Target: STAS/SEC14 domain-containing protein from Hymenobacteraceae, MQKKELKKANGDVYFEAERLPDNSYILINWIGTQTLESVVMGGNHVLAMLREKPCIAVINSNQELVGPWDVAVNYLANKWAPAAHALGLKYFAHIISPGIFGQRSFEQFEKSVLVPLTVKQFEGKPEAERWLSEQESINTL
Starting design, a minibinder: QIGLARVVGRARRERLLQLMREHGVKQGPGNSPETDAKIAELEAEAKREVLLRYAQEATPEFVAAYLGISEHRAEEILAELRAEAAQ

Modelled complex:
């Protein structure tokens, strides 16, 4: 599988993205602290992946993310989400970073999304994958 | 190769989840201010424990970003953590 990594100047990976072989979802992983610039770079890469080949869902993991990301909520809600939705994205499964900072940032994001993108929070990838499977069953009926 | 940011991020997540289970708290919308304050307390505890574990590898710049503090304050904290870890 092709996994895209983005690195800080010091070589630390801060973002990974990988399309599943069956194109059922794109897995996004944020690592360490983030800035507005790092979120924009990673978010724009995911948009490029969606332009190359549409995908109905992402699993966005903050399991390895540290610190707040509220600085990026406006970009994600007002620029990224509308663009992703226009490219065919319907499901945004968010795996939380435990702690109050991540919880509040996600709540701000969820409330700010203005397109019919279905956004839901999970504690881990198995729960997110189960949820996406259930959405696929509903949509085919 | 796993870098410091990934190791610290994973360790913080695992430790905080463990502390929340031990104290019977869950994060989520609609929590009381008291519950949110408890989670913040446990989060600070988890962050410190993990930084102590990796005190020799961490830099002031990493600590400043990780804790959301000035680099000057991060240098002071890192020195204290390194001294404690050497015991």
């Amino acid at each position: 599988m092709q996994k895209k990594e983005l690195k800080k100047a010091n070589g630390d990976v801060y973002f990974e993205a990988e399309r599943l072989p069956d194109n059922s979802y794109i897995l996004i992983n944020w690592i360490g602290t983030q800035t507005l610039e790092s979120v924009v770079m990673g978010g724009n890469h995911v948009l490029a992946m969606l332009r190359e080949k549409p995908c109905i869902a992402v699993i966005n993991s903050n399991q390895e993310l540290v610190g707040p990301w509220d600085v990026a909520v406006n970009y994600l809600a007002n620029k990224w989400a509308p663009a992703a939705h226009a490219l065919g994205l319907k499901y945004f499964a968010h795996i939380i970073s435990p702690g109050i900072f991540g919880q509040r940032s996600f709540e701000q994001f969820e409330k700010s999304v203005l397109v019919p993108l279905t956004v839901k929070q999970f504690e881990g990838k198995p729960e997110a994958e189960r949820w996406l499977s259930e959405q696929e069953s509903i949509n085919t009926l | 190769q796993i870098g410091l940011a990934r190791v610290v991020g994973r360790a913080r997540r695992e430790r905080l989840l463990q502390l929340m289970r031990e104290h019977g708290v869950k994060q989520g919308p609609g929590n009381s201010p008291e519950t949110d304050a408890k989670i913040a307390e446990l989060e600070a505890e988890a962050k410190r424990e993990v930084l102590l574990r990796y005190a020799q590898e961490a830099t002031p710049e990493f600590v400043a970003a990780y804790l959301g503090i000035s680099e000057h304050r991060a240098e002071e904290i890192l020195a204290e953590l390194r001294a404690e870890a050497a015991q």
Every structure and outcome below is computed, not measured: the binding labels come from scoring the interfaces of predicted structures.

## Mutant 1: L16E, Q27H

With L16E and Q27H together, the mutant scores far below the starting design, which stays the running best. On helix 1, binder L16 rests against target P98. In the loop that follows, binder Q27 touches I96, P98 and G99 and hydrogen-bonds to G99's backbone and to Q103. The mutant's pose is too uncertain to read new contacts. Glutamate probably suits the nonpolar spot at P98 poorly, but the two replacements can't be separated.

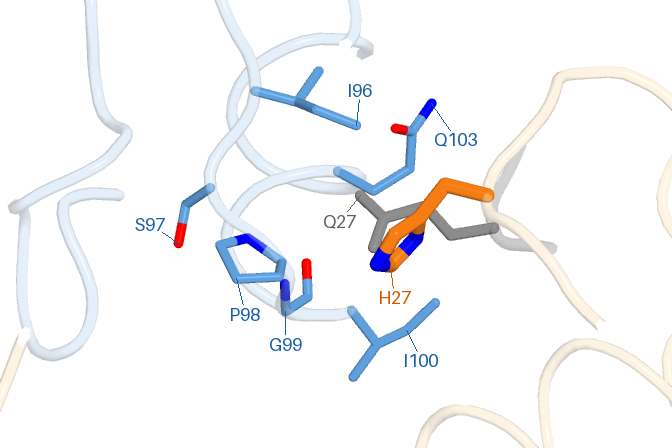
Q27H in close-up, with the old side chain gray, the new one orange and target residues I96, S97, P98, G99, I100 and Q103 blue. In every panel, a dashed line is a polar contact in that particular model; the text goes by what most predictions agree on, which may be fewer bonds.

## Mutant 2: R12Y, Y66V

This mutant carries R12Y on helix 1 and Y66V on helix 3. It is far superior by the score and becomes the running best. Binder R12 lies on target V66 and hydrogen-bonds to S97 and to P98's backbone. Y12 gives up S97, keeps the other two contacts and adds packing on P98. Binder V66 still meets target V66 and now T33 too. Elsewhere, binder A5 reaches D12, Q27 bonds to S97's backbone and A40 meets F101. Tyrosine's aromatic ring probably suits the proline, though the gain belongs to the pair.

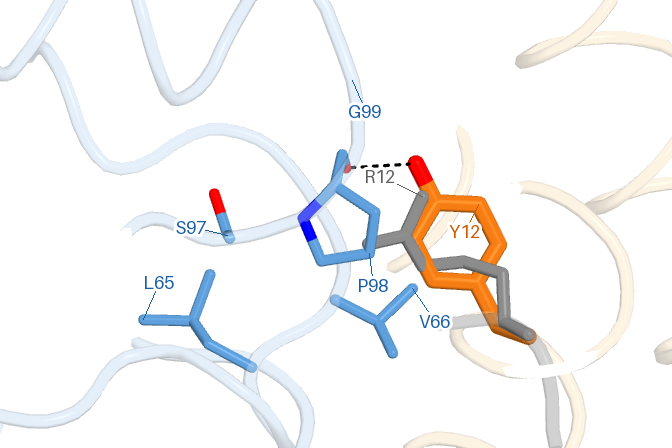
R12Y in close-up, with target residues L65, V66, S97, P98 and G99.

## Mutant 3: G9A

The replacement G9A, on helix 1, is predicted to be helpful, and the mutant becomes the running best. Binder G9 only skims target Q63, E64 and V66, whereas A9 sits firmly against E64. The added methyl group probably fills a little space there. Binder P29 also settles on Q121, while A40 loses its contact with F101.

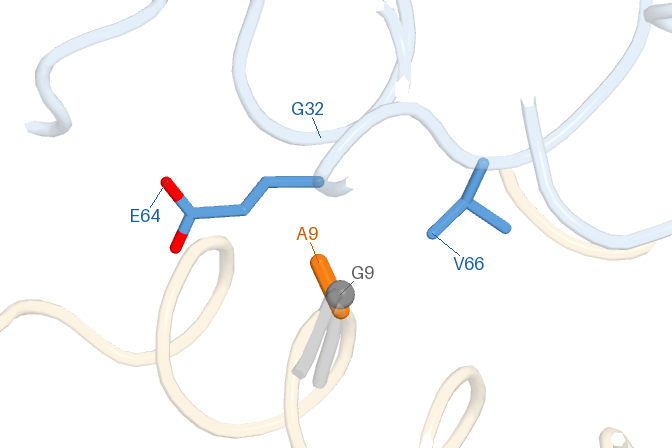
G9A in close-up, with target residues G32, E64 and V66.

## Mutant 4: K47Q

K47Q, on helix 2, scores below the running best and is not kept. Binder K47 has only a light touch on target V66 and G67, and Q47 holds no lasting contact with the target. Glutamine is shorter and uncharged, so lost reach may play a part, but such a slim contact explains little of the drop.

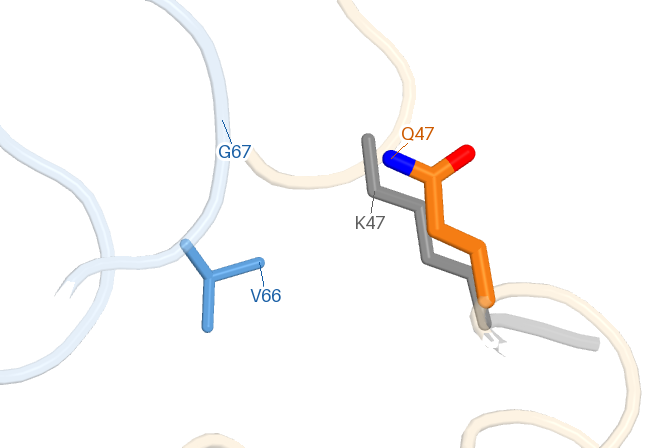
K47Q in close-up, with target residues V66 and G67.

## Mutant 5: G68D

G68D, in a binder loop, scores above the running best and takes its place. Neither G68 nor D68 holds the target, so the contacts don't explain the gain directly. Around it, binder A40 regains its packing on F101, while binder V66 loosens its hold on target V66.

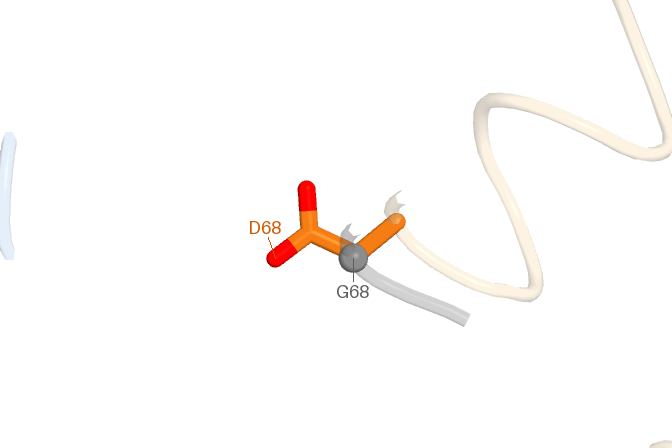
G68D in close-up, where no target residue is close enough to be drawn.

## Mutant 6: I39L, F62K

I39L on helix 2 and F62K on helix 3 arrive together, and the mutant is far inferior by the score. The running best stands. Binder residue 39 stays near target I100 either way. F62 lies close to D12, but K62 has no stable target contact. Farther off, binder Y12 lets go of P98 and K26 loses its salt bridge with E123. Swapping a large aromatic for a charged chain may be what hurts, though the pair hides which replacement matters.

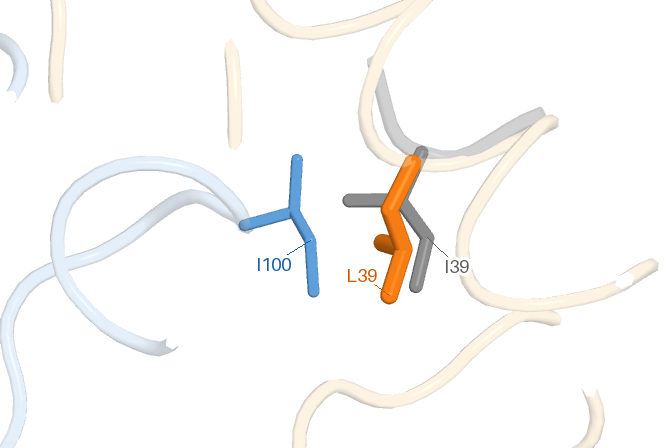
I39L in close-up, with target residue I100.

## Mutant 7: E43I

E43I, on helix 2, is predicted to be very harmful, so the running best is unchanged. Binder E43 packs against target G99 and F101, and its side chain hydrogen-bonds to the backbone of I100. I43 keeps the packing but not the bond, as expected of a nonpolar side chain. Binder Y12 also loses P98 and K26 loses E123, while L17 gains packing on P98.

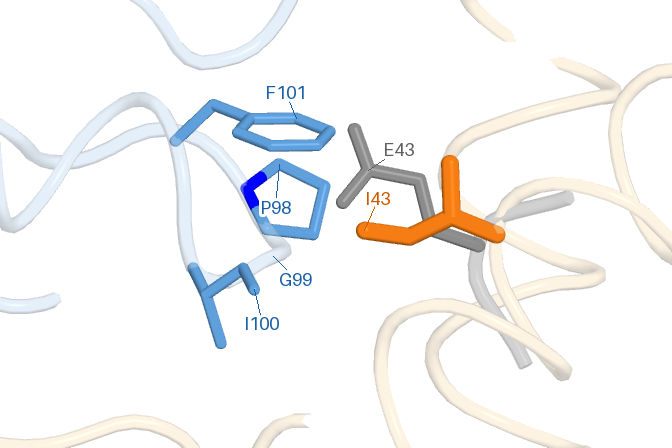
E43I in close-up, with target residues P98, G99, I100 and F101.

## Mutant 8: R6P

R6P, near the start of helix 1, scores below the running best and is dropped. Binder R6 forms salt bridges with target E16 and E64 and lies along I31. P6 keeps only I31. Losing the positive charge between two acids probably costs more than is returned by a new hydrogen bond from A5's backbone to D12.

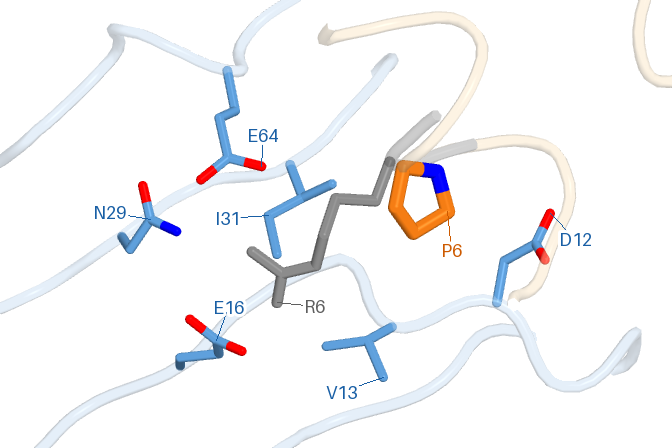
R6P in close-up, with target residues D12, V13, E16, N29, I31 and E64.

## Mutant 9: R6H, I39V

R6H comes with I39V, and the mutant is inferior by the score; the running best remains. Binder H6 packs on target V13 and I31 but makes neither of arginine's salt bridges. V39 stays loosely placed by I100, now near G99 as well. Histidine is shorter and mostly uncharged at neutral pH, which may explain the drop, though two replacements are in play.

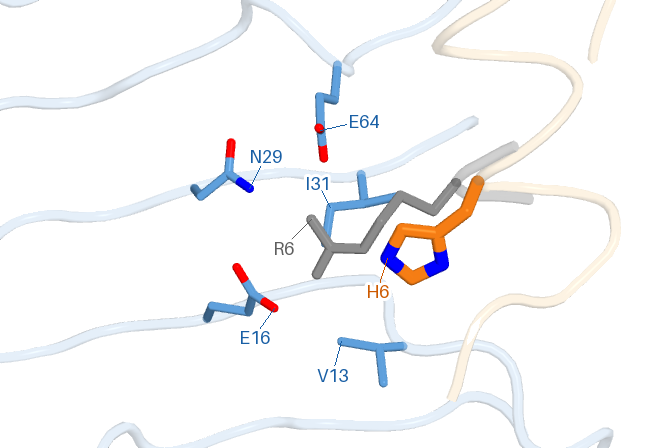
R6H in close-up, with target residues V13, E16, N29, I31 and E64.

## Mutant 10: P29R

P29R, in the loop after helix 1, is predicted to be harmless: it scores about level with the running best, which is kept. Binder P29 lies loosely by target Q103, E107 and Q121. R29 finds a salt bridge with E110, a natural match of charges, but binder Y12 loses its packing on target V66. The two changes may offset each other.

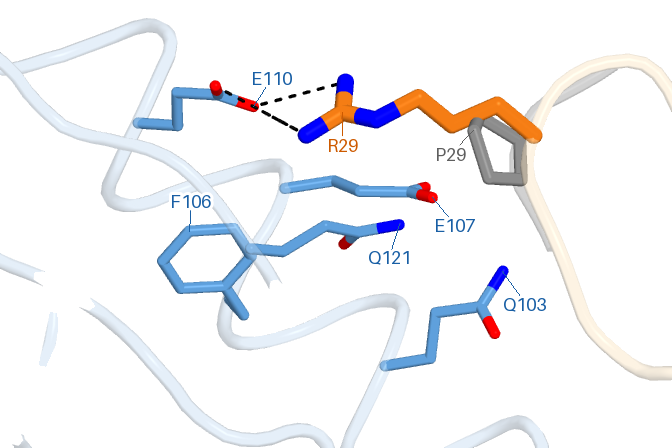
P29R in close-up, with target residues Q103, F106, E107, E110 and Q121.

## Mutant 11: E43W

E43W puts a large aromatic at the helix 2 position already tried as isoleucine. It scores far below the running best and goes no further. The glutamate packs on target G99 and F101 and bonds to I100's backbone; for W43 the predicted pose is too unsure to trust any contact. Like isoleucine, tryptophan lacks the carboxylate, and that shared loss is a likely reason.

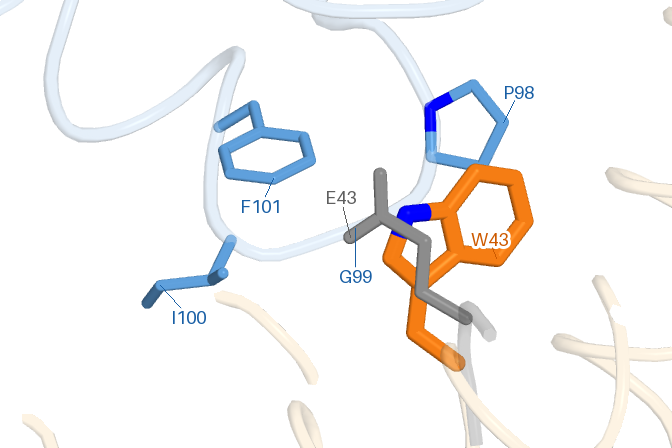
E43W in close-up, with target residues P98, G99, I100 and F101.

## Mutant 12: D36E

D36E, on helix 2, leaves the score about where it was, and the running best is retained. Binder D36 packs on target I100. E36 does the same and adds a salt bridge with R104, within reach of its slightly longer chain. The extra pairing brings no visible gain, and the contacts don't say why.

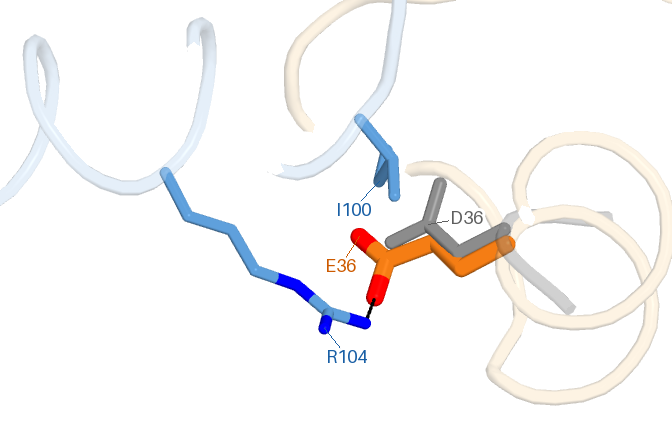
D36E in close-up, with target residues I100 and R104.

## Mutant 13: A65Y

A65Y, on helix 3, is far inferior by the score, and the running best holds. Binder A65 fits snugly against target T33, while Y65 merely grazes it. Tyrosine is probably too large for a spot that alanine fills. Binder R6 gains packing on E64, but the hydrogen bond from G28's backbone to Q103 is gone.

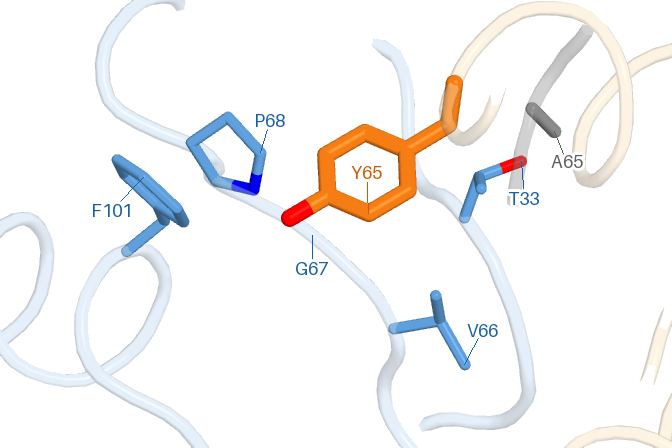
A65Y in close-up, the old binder laid onto the new pose, with target residues T33, V66, G67, P68 and F101.

## Mutant 14: K26R

K26R, in the loop after helix 1, is predicted to be harmless; with no clear gain, it is not carried forward. Binder K26 forms a salt bridge with target E123, and R26 forms the same one. Both side chains are positively charged, which probably explains the even result.

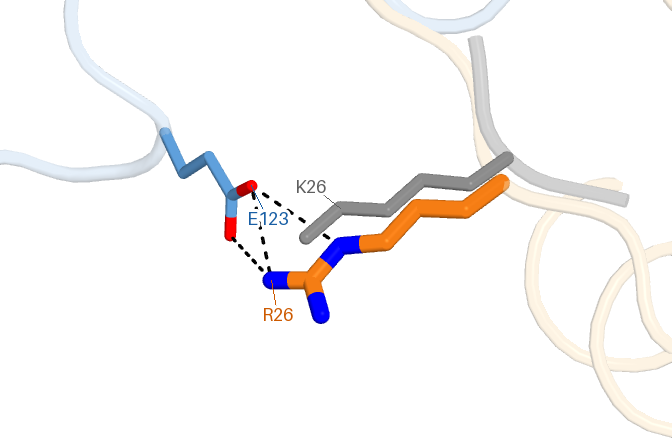
K26R in close-up, with target residue E123.

## Mutant 15: I39V

I39V, now tested alone on helix 2, scores about the same as the running best, which stays. Binder I39 and V39 both sit at the edge of target I100, and both are nonpolar and similar in size. The drop seen when I39V came with R6H therefore points toward the histidine.

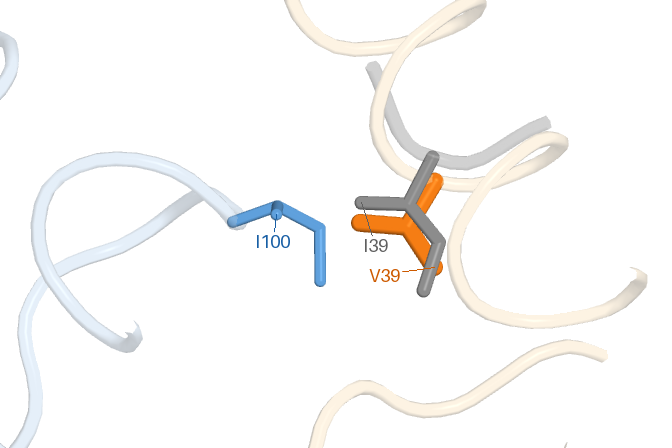
I39V in close-up, with target residue I100.

## Mutant 16: F62E

F62E, on helix 3, is predicted to be very harmful, and the running best is untouched. Binder F62 lies near target D12; E62 sets a second negative charge beside it. Repulsion can't be the whole story, since the pair containing the positive F62K also fell far. Loss of the nonpolar aromatic ring would fit both.

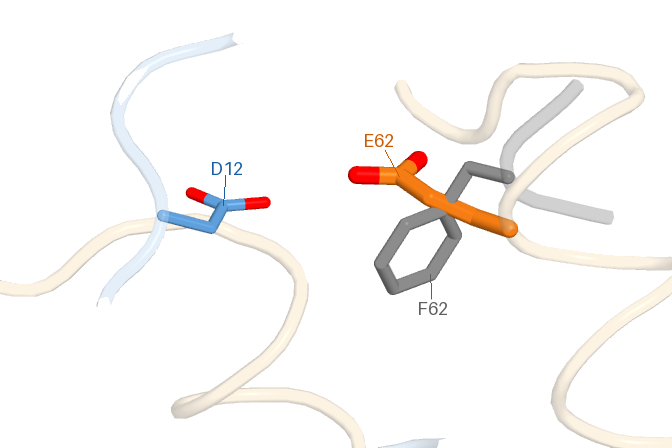
F62E in close-up, with target residue D12.

## Mutant 17: R6I, G28L

R6I on helix 1 and G28L in the following loop give a mutant that scores below the running best, which is kept. Binder I6 packs on target I31 and E64 but has no charge to pair with E16 or E64. L28 brushes E123, and the backbone hydrogen bond from G28 to Q103 disappears. K26 also loses E123, and Q27 its packing on P98. The lost charge at position 6 is a likely factor, but the blame is shared.

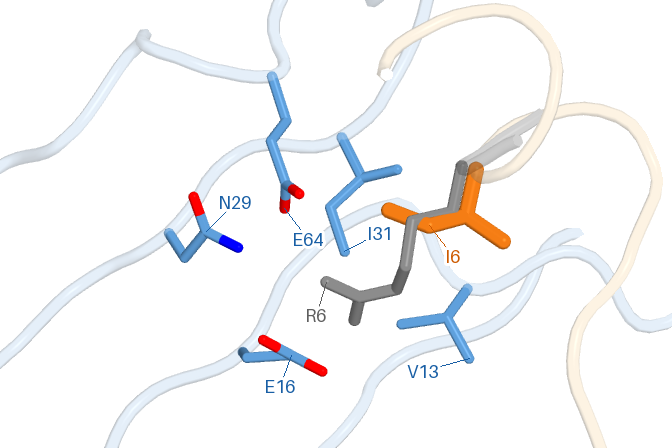
R6I in close-up, with target residues V13, E16, N29, I31 and E64.

## Mutant 18: V66S

V66S, on helix 3, is far inferior by the score and is set aside. Binder V66 and S66 both lie lightly against target T33 and V66, so the contact pattern barely changes. Serine's polar hydroxyl in place of a nonpolar side chain may be the problem.

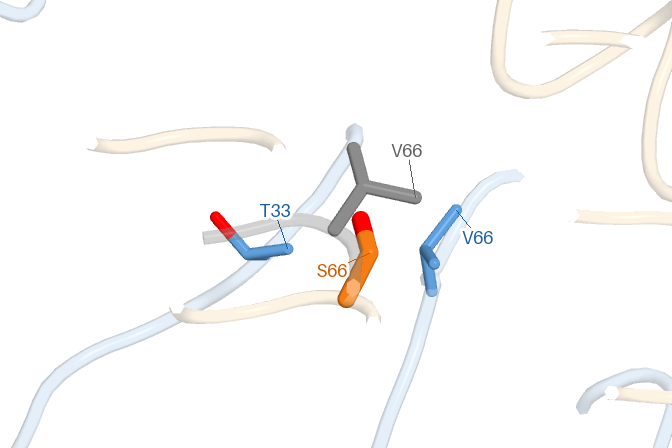
V66S in close-up, with target residues T33 and V66.

## The best design

The overall best is the mutant from G68D, which also carries R12Y, Y66V and G9A. It scores far above the starting design.

Final design: QIGLARVVARAYRERLLQLMREHGVKQGPGNSPETDAKIAELEAEAKREVLLRYAQEATPEFVAAVLDISEHRAEEILAELRAEAAQ

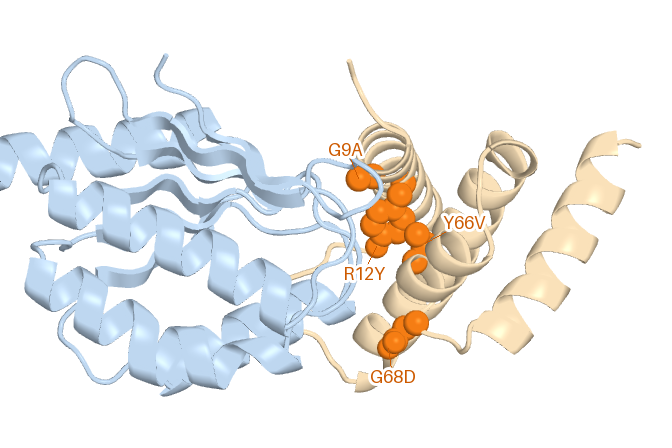
The whole final complex, target pale blue and binder pale orange, with the side chains that differ from the start as orange spheres.

## What this target wants from a binder

The predictions favor a binder that grips the target's S97–F101 stretch and pairs with the acids around it. At position 12, a tyrosine packing on P98 and V66 looks favorable, though it was tested only alongside Y66V. Position 43 wants glutamate, which bonds to I100's backbone; isoleucine and tryptophan both fall far.

Position 6 favors arginine, facing E16 and E64. Every uncharged replacement there scores lower, although two of the three came with a second edit. Position 26 needs a positive charge for E123, and lysine and arginine serve equally.

On helix 3, the predictions favor small alanine at 65, nonpolar valine at 66 and aromatic phenylalanine at 62. Bulk at 65, a polar serine at 66 and a charge at 62 are best avoided, with the lysine result at 62 blurred by its partner. Alanine at 9 is a modest gain over glycine. Positions 29, 36 and 39 tolerate the single replacements tried, and extra salt bridges at 29 and 36 add nothing clear. The benefit of D68 remains unexplained by contacts, so it is a weak basis for a general rule.